An antibody approaching this site on the flagellar protein FliT, from Alcaligenaceae, has to cope with a helical surface on which exposed leucines lie among glutamines and charges of both signs. It must cover the greasy patches while finding partners for the polar groups between them.

The target sequence was: MLDTPPIVHRYQLIAELSGQMLKLAQANDWDSVISLSRQYCDAVEMLKPLTHLDSGDRAARKTLLTQILDDDARIRNLAAPEMARLGAMLGAMKRHQSVLEAYCNTQPASR

The starting Fv, heavy and light variable domains, was: VH: EVQLVQSGPELKKPGASVKVSCKASGYTFTKYSLNWVRQAPGQGLEWMGWIVTRTGEPTYADDFKGRFVFSLDTSVSTAYLQISSLKAEDTAVYYCERVYRPSNWGQGTLVTVSS VL: DIQVTQSPSSLSASVGDRVTITCITSTDVFSLVNWYQQKPGKVPKLLISGTNRLQPGVPSRFSGSGSGTDFTLTISSLQPEDVATYYCLQIKAFEDTFGQGTKVEIK

A model of the two together, with the target as the first chain:
Amino acid sequence: MLDTPPIVHRYQLIAELSGQMLKLAQANDWDSVISLSRQYCDAVEMLKPLTHLDSGDRAARKTLLTQILDDDARIRNLAAPEMARLGAMLGAMKRHQSVLEAYCNTQPASR
Amino acid sequence: EVQLVQSGPELKKPGASVKVSCKASGYTFTKYSLNWVRQAPGQGLEWMGWIVTRTGEPTYADDFKGRFVFSLDTSVSTAYLQISSLKAEDTAVYYCERVYRPSNWGQGTLVTVSS
Amino acid sequence: DIQVTQSPSSLSASVGDRVTITCITSTDVFSLVNWYQQKPGKVPKLLISGTNRLQPGVPSRFSGSGSGTDFTLTISSLQPEDVATYYCLQIKAFEDTFGQGTKVEIK
């Protein structure tokens, strides 16, 4: 069991989910991507109550956020031809992308 | 009809190299990633890794980093597994798999490594 | 690396029996577990994806369940054509892991 700070643990969960969604999208397993996207969205929503930022793990958070946003962009690019079937998932991912980008802007690594 | 047709069996000596092919037909090759799976005689299945056919980007399981190389020739819808510096423990059937529903497996390629 | 432990390693049952095969993962795999069947001398075949999604053409006597780290394949009424080795595969993240297999035989 890891003794990781709660907010870093949340980013780790989100990164695991986004990475697996990308792997499944690359395998063209869109049913699994849709199923997993619900867990992804739930995990991102849990960031909203965590307004206090842990200063001890800024580099880890930046690395995880970069990975998550790259995965998200690649998933959305792969999903574009499937728009009618995947519309709700893509909308949710775009909304949560904005949430994640806001956390990047509030935690600059070089400050 | 989706098909994955692999190259024939290989008999090799330790230290040699082998290249197994997996030719796909009946679907858009670059739309689906391919897995490589090993099965030593009398043993279970062992996931080796996969390759993204649109980009050629491979991912290897830890035990297969080094001597094992996945590659593609998209002009002929073919994936390749190359194994260098062959060891006796590399003796196995090697499968390619497209996991998409329904999944499709190649027929397997027996590679035998013996002195 | 995610460890996957299947049990039992083998079993023998009568036609019509209910058969249960268990797959335990070392960490939460987000229900991303697939089940494969390999009949003697044949290539493997995907039966169930994502814990419980039965693949087209697979008989309804096969079902999957589980969550977190504990997953189960069930054959509700074993038939002679179900003699095979069954594997679970976790597909979380980038490195998949097969269980060691469960050999199912008819008494």

All structures and outcomes here came from computation, and none from experiment. Numbering is sequential along each chain; antibody residues are marked heavy or light, and unmarked ones belong to the target.

In the starting model, the heavy chain gathered around the target's Q26, A27 and N28. Light F30 lay against L13, L17 and L36, while light K92 and light D96 formed salt bridges with E16 and K23. This was the first incumbent, the best design so far, on which candidates were built and against which they were judged.

With light F94L, recognition of the target was predicted to continue essentially unaltered. The phenylalanine, in CDR-L3, had only grazed G19 and K23, so there was presumably little to lose. The variant could not be placed reliably, leaving the leucine's contacts unknown, and the incumbent stayed.

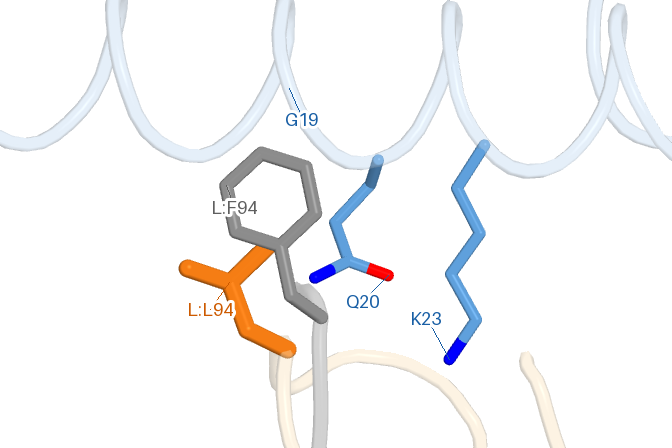
Light F94L near G19, Q20 and K23, with the old side chain in gray, the new one in orange and target residues in blue. In every panel, a dashed line is a polar contact in that particular model; only those that persist from model to model count as bonds in the text.

Next came heavy R54W + light A93W + light D96W, which diminished predicted binding. Heavy R54 had rested on L78, the light A93 backbone had hydrogen-bonded to Q20 and K23, and light D96 had paired with K23. No trustworthy pose emerged. Tryptophan cannot replace a salt bridge and may have crowded CDR-L3, but the swaps could not be judged separately.

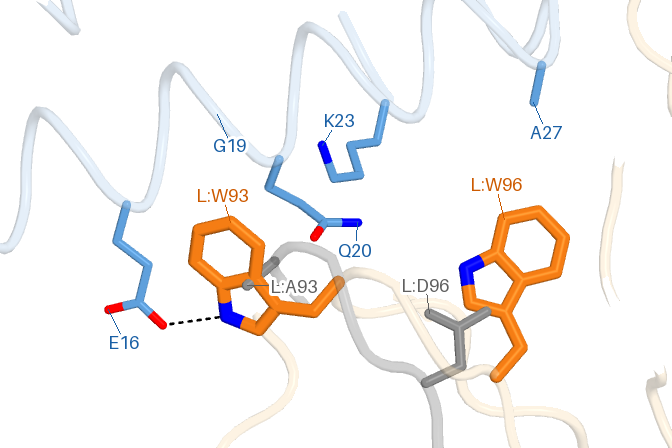
Light A93W + light D96W beside target E16, G19, Q20, K23 and A27.

For heavy E57T, the computed result was parity with the incumbent. The CDR-H2 glutamate had merely brushed R74, and threonine made no lasting contact. Light K92 picked up packing against Q20, but the swap was not kept.

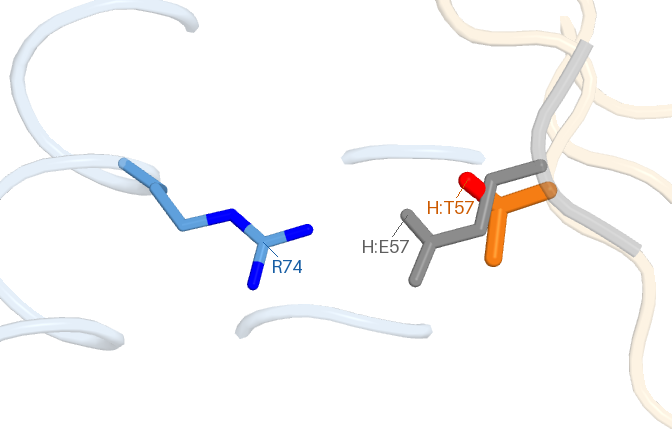
Heavy E57T and the target's R74.

When light V29L + light F30Y + light A93R were made, the antibody was predicted to bind far better. In CDR-L1, light L29 reached L13 and E16, where the shorter valine had made no steady contact. Light Y30 kept L13, L17 and Q39, gave up E16 and L36, and added a backbone hydrogen bond to Q20. Light R93 traded alanine's backbone bonds for one to E16, hydrogen-bonded to the A15 backbone, lay across G19 and formed a salt bridge with D71.

Glycine leaves room on a helix face, which plausibly let the long arginine pass over to the acid beyond. Light K92 lost E16 and light L32 lost L24, yet the trade was favorable. No single swap could claim the credit, and all three entered the new incumbent.

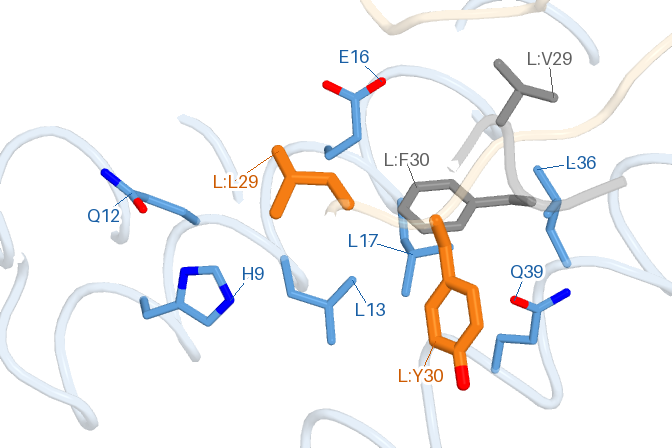
Light V29L + light F30Y among target H9, Q12, L13, E16, L17, L36 and Q39.

There was reason to expect that heavy Y32F + light R53L + light R93H made binding weaker. Without its hydroxyl, heavy F32 still touched N28 but no longer hydrogen-bonded to it. Light R53, which in this incumbent paired with D29 and hydrogen-bonded to the target's S32, became a leucine that scarcely reached the surface. Light H93 engaged E16, G19 and Q20 but lost A15 and D71. Each swap removed polar contacts, and extra CDR-L1 packing apparently did not compensate.

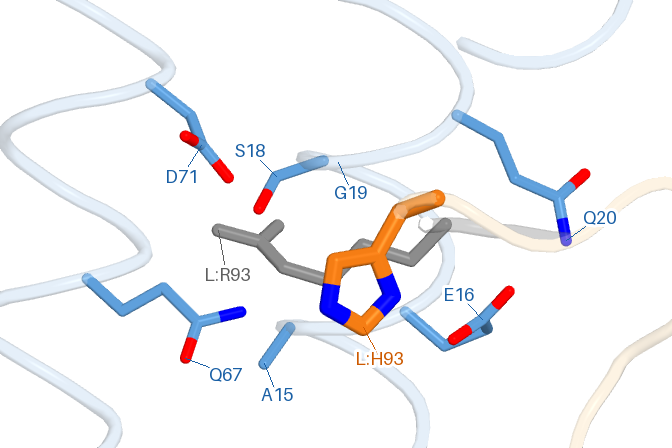
Light R93H with target A15, E16, G19, Q20 and D71.

The heavy E57M + light L29D + light D96Y variant, set against the incumbent, was a far weaker binder in the prediction. It had no dependable pose, so only the old contacts offered clues. Heavy E57 had by now formed a salt bridge with R74, and this was forfeited along with the one from light D96 to K23. An aspartate at light 29 would also put negative charge beside L13 and the acidic E16, probably a poor fit to both.

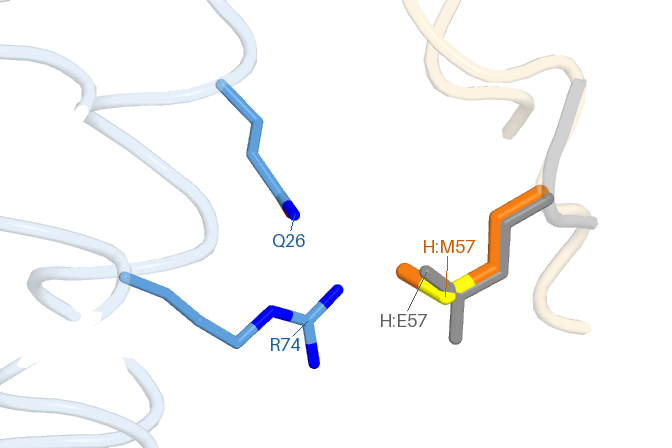
Heavy E57M near target Q26 and R74, with the variant overlaid on the earlier design's pose.

With heavy Y32L + heavy W50E + light R53Y, recognition was predicted to deteriorate. Heavy L32 touched N28 without hydrogen-bonding to it. Heavy W50 had covered K23 and Q26, whereas glutamate kept only K23 and formed no salt bridge despite the opposite charge. Light Y53 leaned on the target's D31 and lost the arginine's bonds to D29 and S32. Heavy CDR-H1 also loosened around A27 and N28.

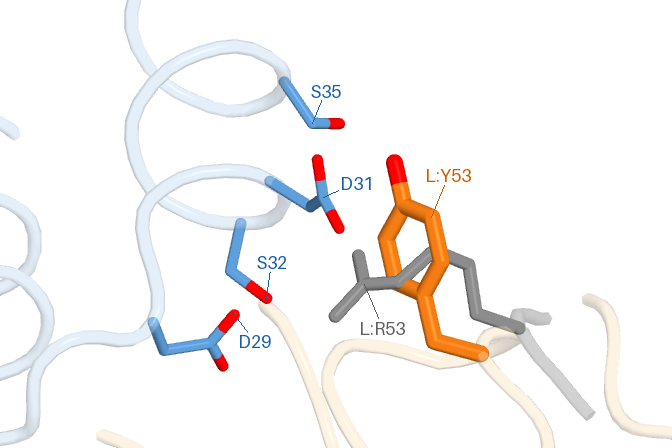
Light R53Y facing target D29, D31, S32 and S35.

Heavy S33G + heavy W50R + light S31P was examined next, and modelled binding was diminished. Heavy S33 had hydrogen-bonded to the Q26 backbone, but glycine only skimmed Q26 and A27. Heavy R50 found a hydrogen bond to Q26, though it brought positive charge against K23. Light 31 remained marginal to Q20 as either residue, so the heavy swaps seemed the likelier cause.

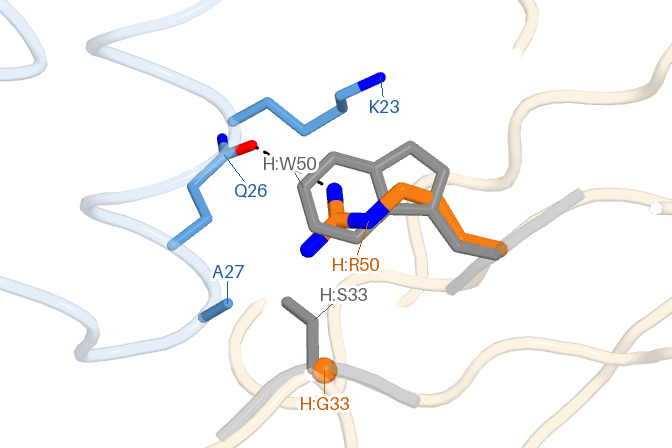
Heavy S33G + heavy W50R beside target K23, Q26 and A27.

For light S31N, the prediction came out level with the incumbent. The serine's faint contact with Q20 disappeared, as did the backbone bond from light Y30 to that glutamine. Neither seemed decisive, and serine stayed.

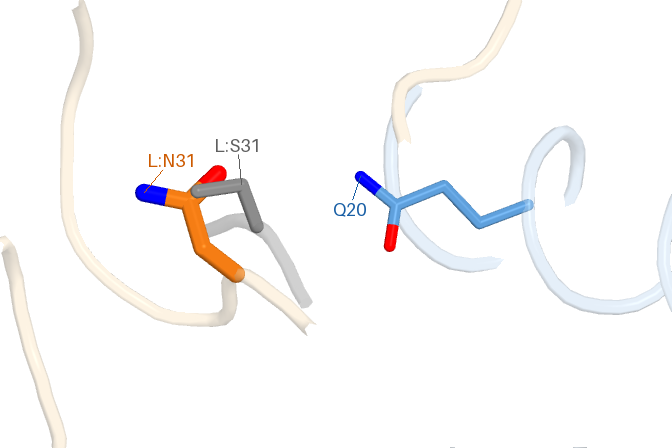
Light S31N near the target's Q20.

Given light L32I, the antibody was expected to bind about equally well. Leucine had sat against L36, while its beta-branched isomer only grazed Q20, L24 and L36. Snug packing here appeared dispensable, and leucine was retained.

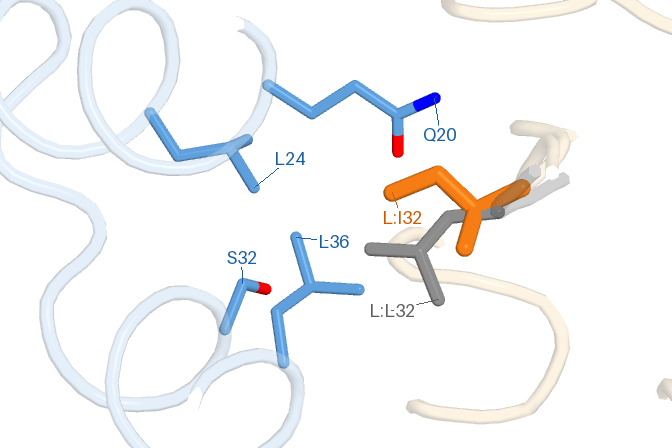
Light L32I with target Q20, L24, S32 and L36.

There was reason to expect that heavy R54F made binding neither stronger nor weaker. The arginine had lain against L78, and phenylalanine, although a natural partner for leucine, settled on nothing. That contact probably contributed little, and the incumbent stood.

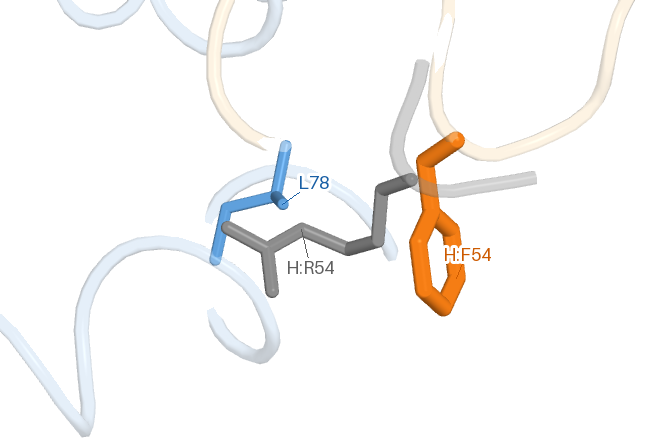
Heavy R54F and the target's L78.

The light R53Y variant, now tested alone, was a roughly equivalent binder by computation and was not adopted. Tyrosine again touched only D31, surrendering the salt bridge to D29 and the hydrogen bond to S32. Those bonds evidently looked more important than they were, which shifted suspicion for the earlier loss with this swap toward heavy Y32L + heavy W50E.

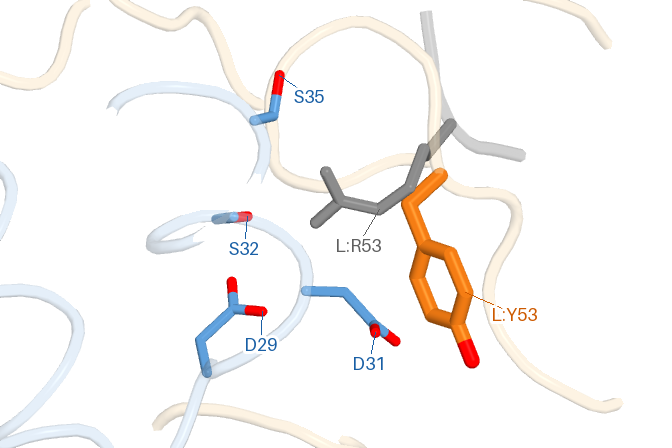
Light R53Y on its own, near target D29, D31, S32 and S35.

With light Y30W + light L32D + light D96G, predicted recognition deteriorated sharply. The model could not settle the complex. Tryptophan may have been too bulky for the space by L13, L17 and Q39, aspartate put a charge where leucine had met L36, and glycine removed the partner of K23. As with the earlier replacements of light D96, the other swaps prevented any firm assignment of blame.

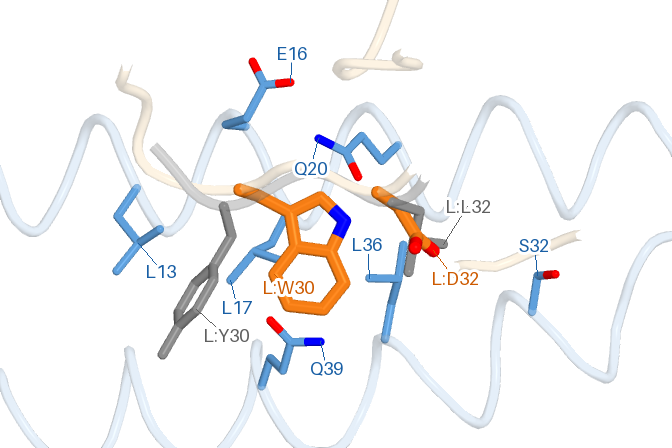
Light Y30W + light L32D among target L13, L17, Q20, L36 and Q39, with the variant superposed on the earlier design's pose.

Light Y30H was then examined, and it enhanced predicted binding. Histidine let go of L13 but kept L17 and the backbone bond to Q20, and added hydrogen bonds to Q20 and Q39. A compact polar ring seemed well suited to a leucine flanked by glutamines. Light L29 also reached H9, and light K92 recovered its salt bridge with E16. This candidate became the incumbent.

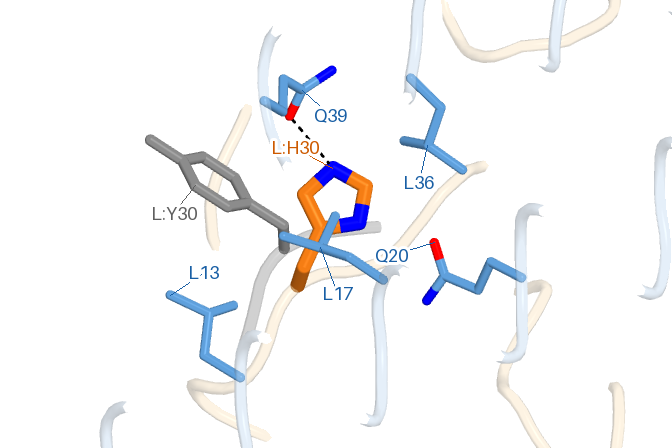
Light Y30H among target L13, L17, Q20, L36 and Q39.

For heavy S33T + light L29F + light R93H, the computed result was a large loss. Threonine touched A27 but lost the serine's hydrogen bonds to the Q26 backbone, and heavy Y32 lost its bond to N28. Light F29 met L13 and E16, where leucine had spanned H9, Q12 and L13. Light H93 again missed A15 and D71, consistent with a need for arginine's reach and charge, though this swap was never isolated.

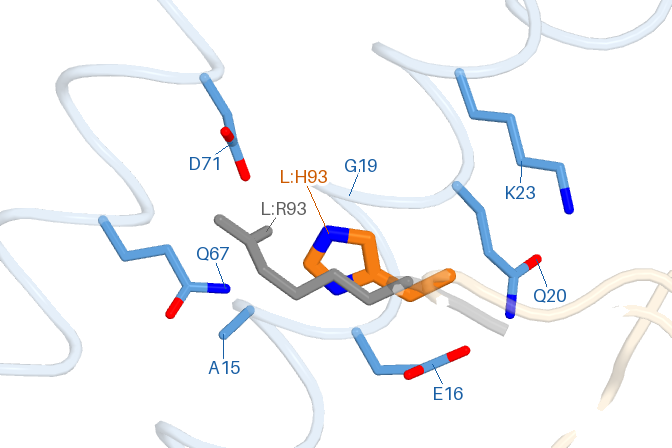
Light R93H with target A15, E16, G19, K23 and D71.

Once heavy P102N was made, the antibody was predicted to bind better. The CDR-H3 proline had no steady contact, and asparagine only brushed A27, N28 and D29. Heavy Y100 gained K23, while heavy W50 lost Q26 and light L32 lost L36. These contacts did not clearly explain the gain; removing the proline may have let the loop settle differently. The swap was kept.

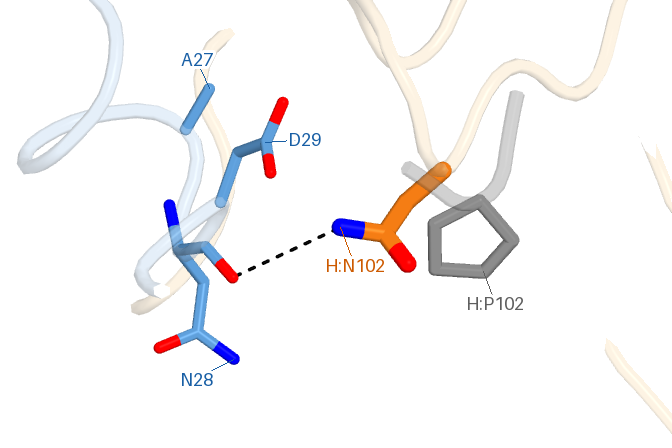
Heavy P102N near target A27, N28 and D29.

That candidate was the best overall, carrying heavy P102N + light V29L + light F30H + light A93R. It was predicted to bind far better than the start, with moderate confidence in the modelled interface.

Its sequence was: VH: EVQLVQSGPELKKPGASVKVSCKASGYTFTKYSLNWVRQAPGQGLEWMGWIVTRTGEPTYADDFKGRFVFSLDTSVSTAYLQISSLKAEDTAVYYCERVYRNSNWGQGTLVTVSS VL: DIQVTQSPSSLSASVGDRVTITCITSTDLHSLVNWYQQKPGKVPKLLISGTNRLQPGVPSRFSGSGSGTDFTLTISSLQPEDVATYYCLQIKRFEDTFGQGTKVEIK

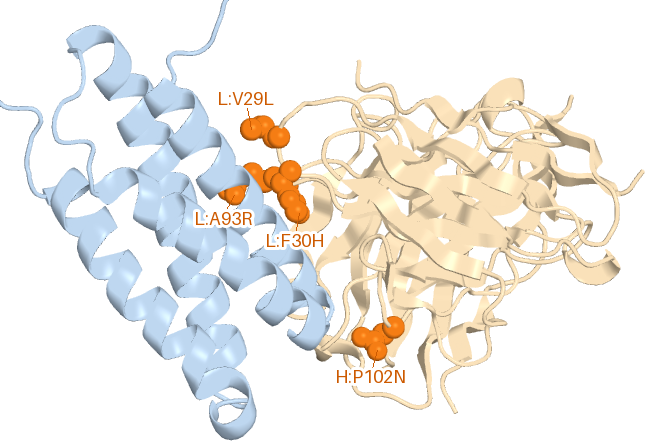
The whole final complex, target in pale blue and antibody in pale orange, with side chains that differ from the start as orange spheres.

The predictions favored a light chain fitted closely along the helix from H9 to K23: leucine at light 29 for L13, a small hydrogen-bonding ring at light 30 for L17, Q20 and Q39, and a long cation at light 93 crossing G19 to D71. They supported keeping an acid at light 96 for K23, tyrosine at heavy 32 for N28, serine at heavy 33 for the Q26 backbone and tryptophan at heavy 50, and preferred asparagine to proline at heavy 102. Only the histidine and asparagine gains were isolated; the other preferences rested on combined swaps.

Light 31, 32, 53 and 94 and heavy 54 and 57 each tolerated the single swap tried, without benefit. The things to avoid, as far as the models showed, were acids beside the target's leucine patch, tryptophans added to the contacting light loops, and combinations that stripped away polar partners for K23, Q26, N28 or D71.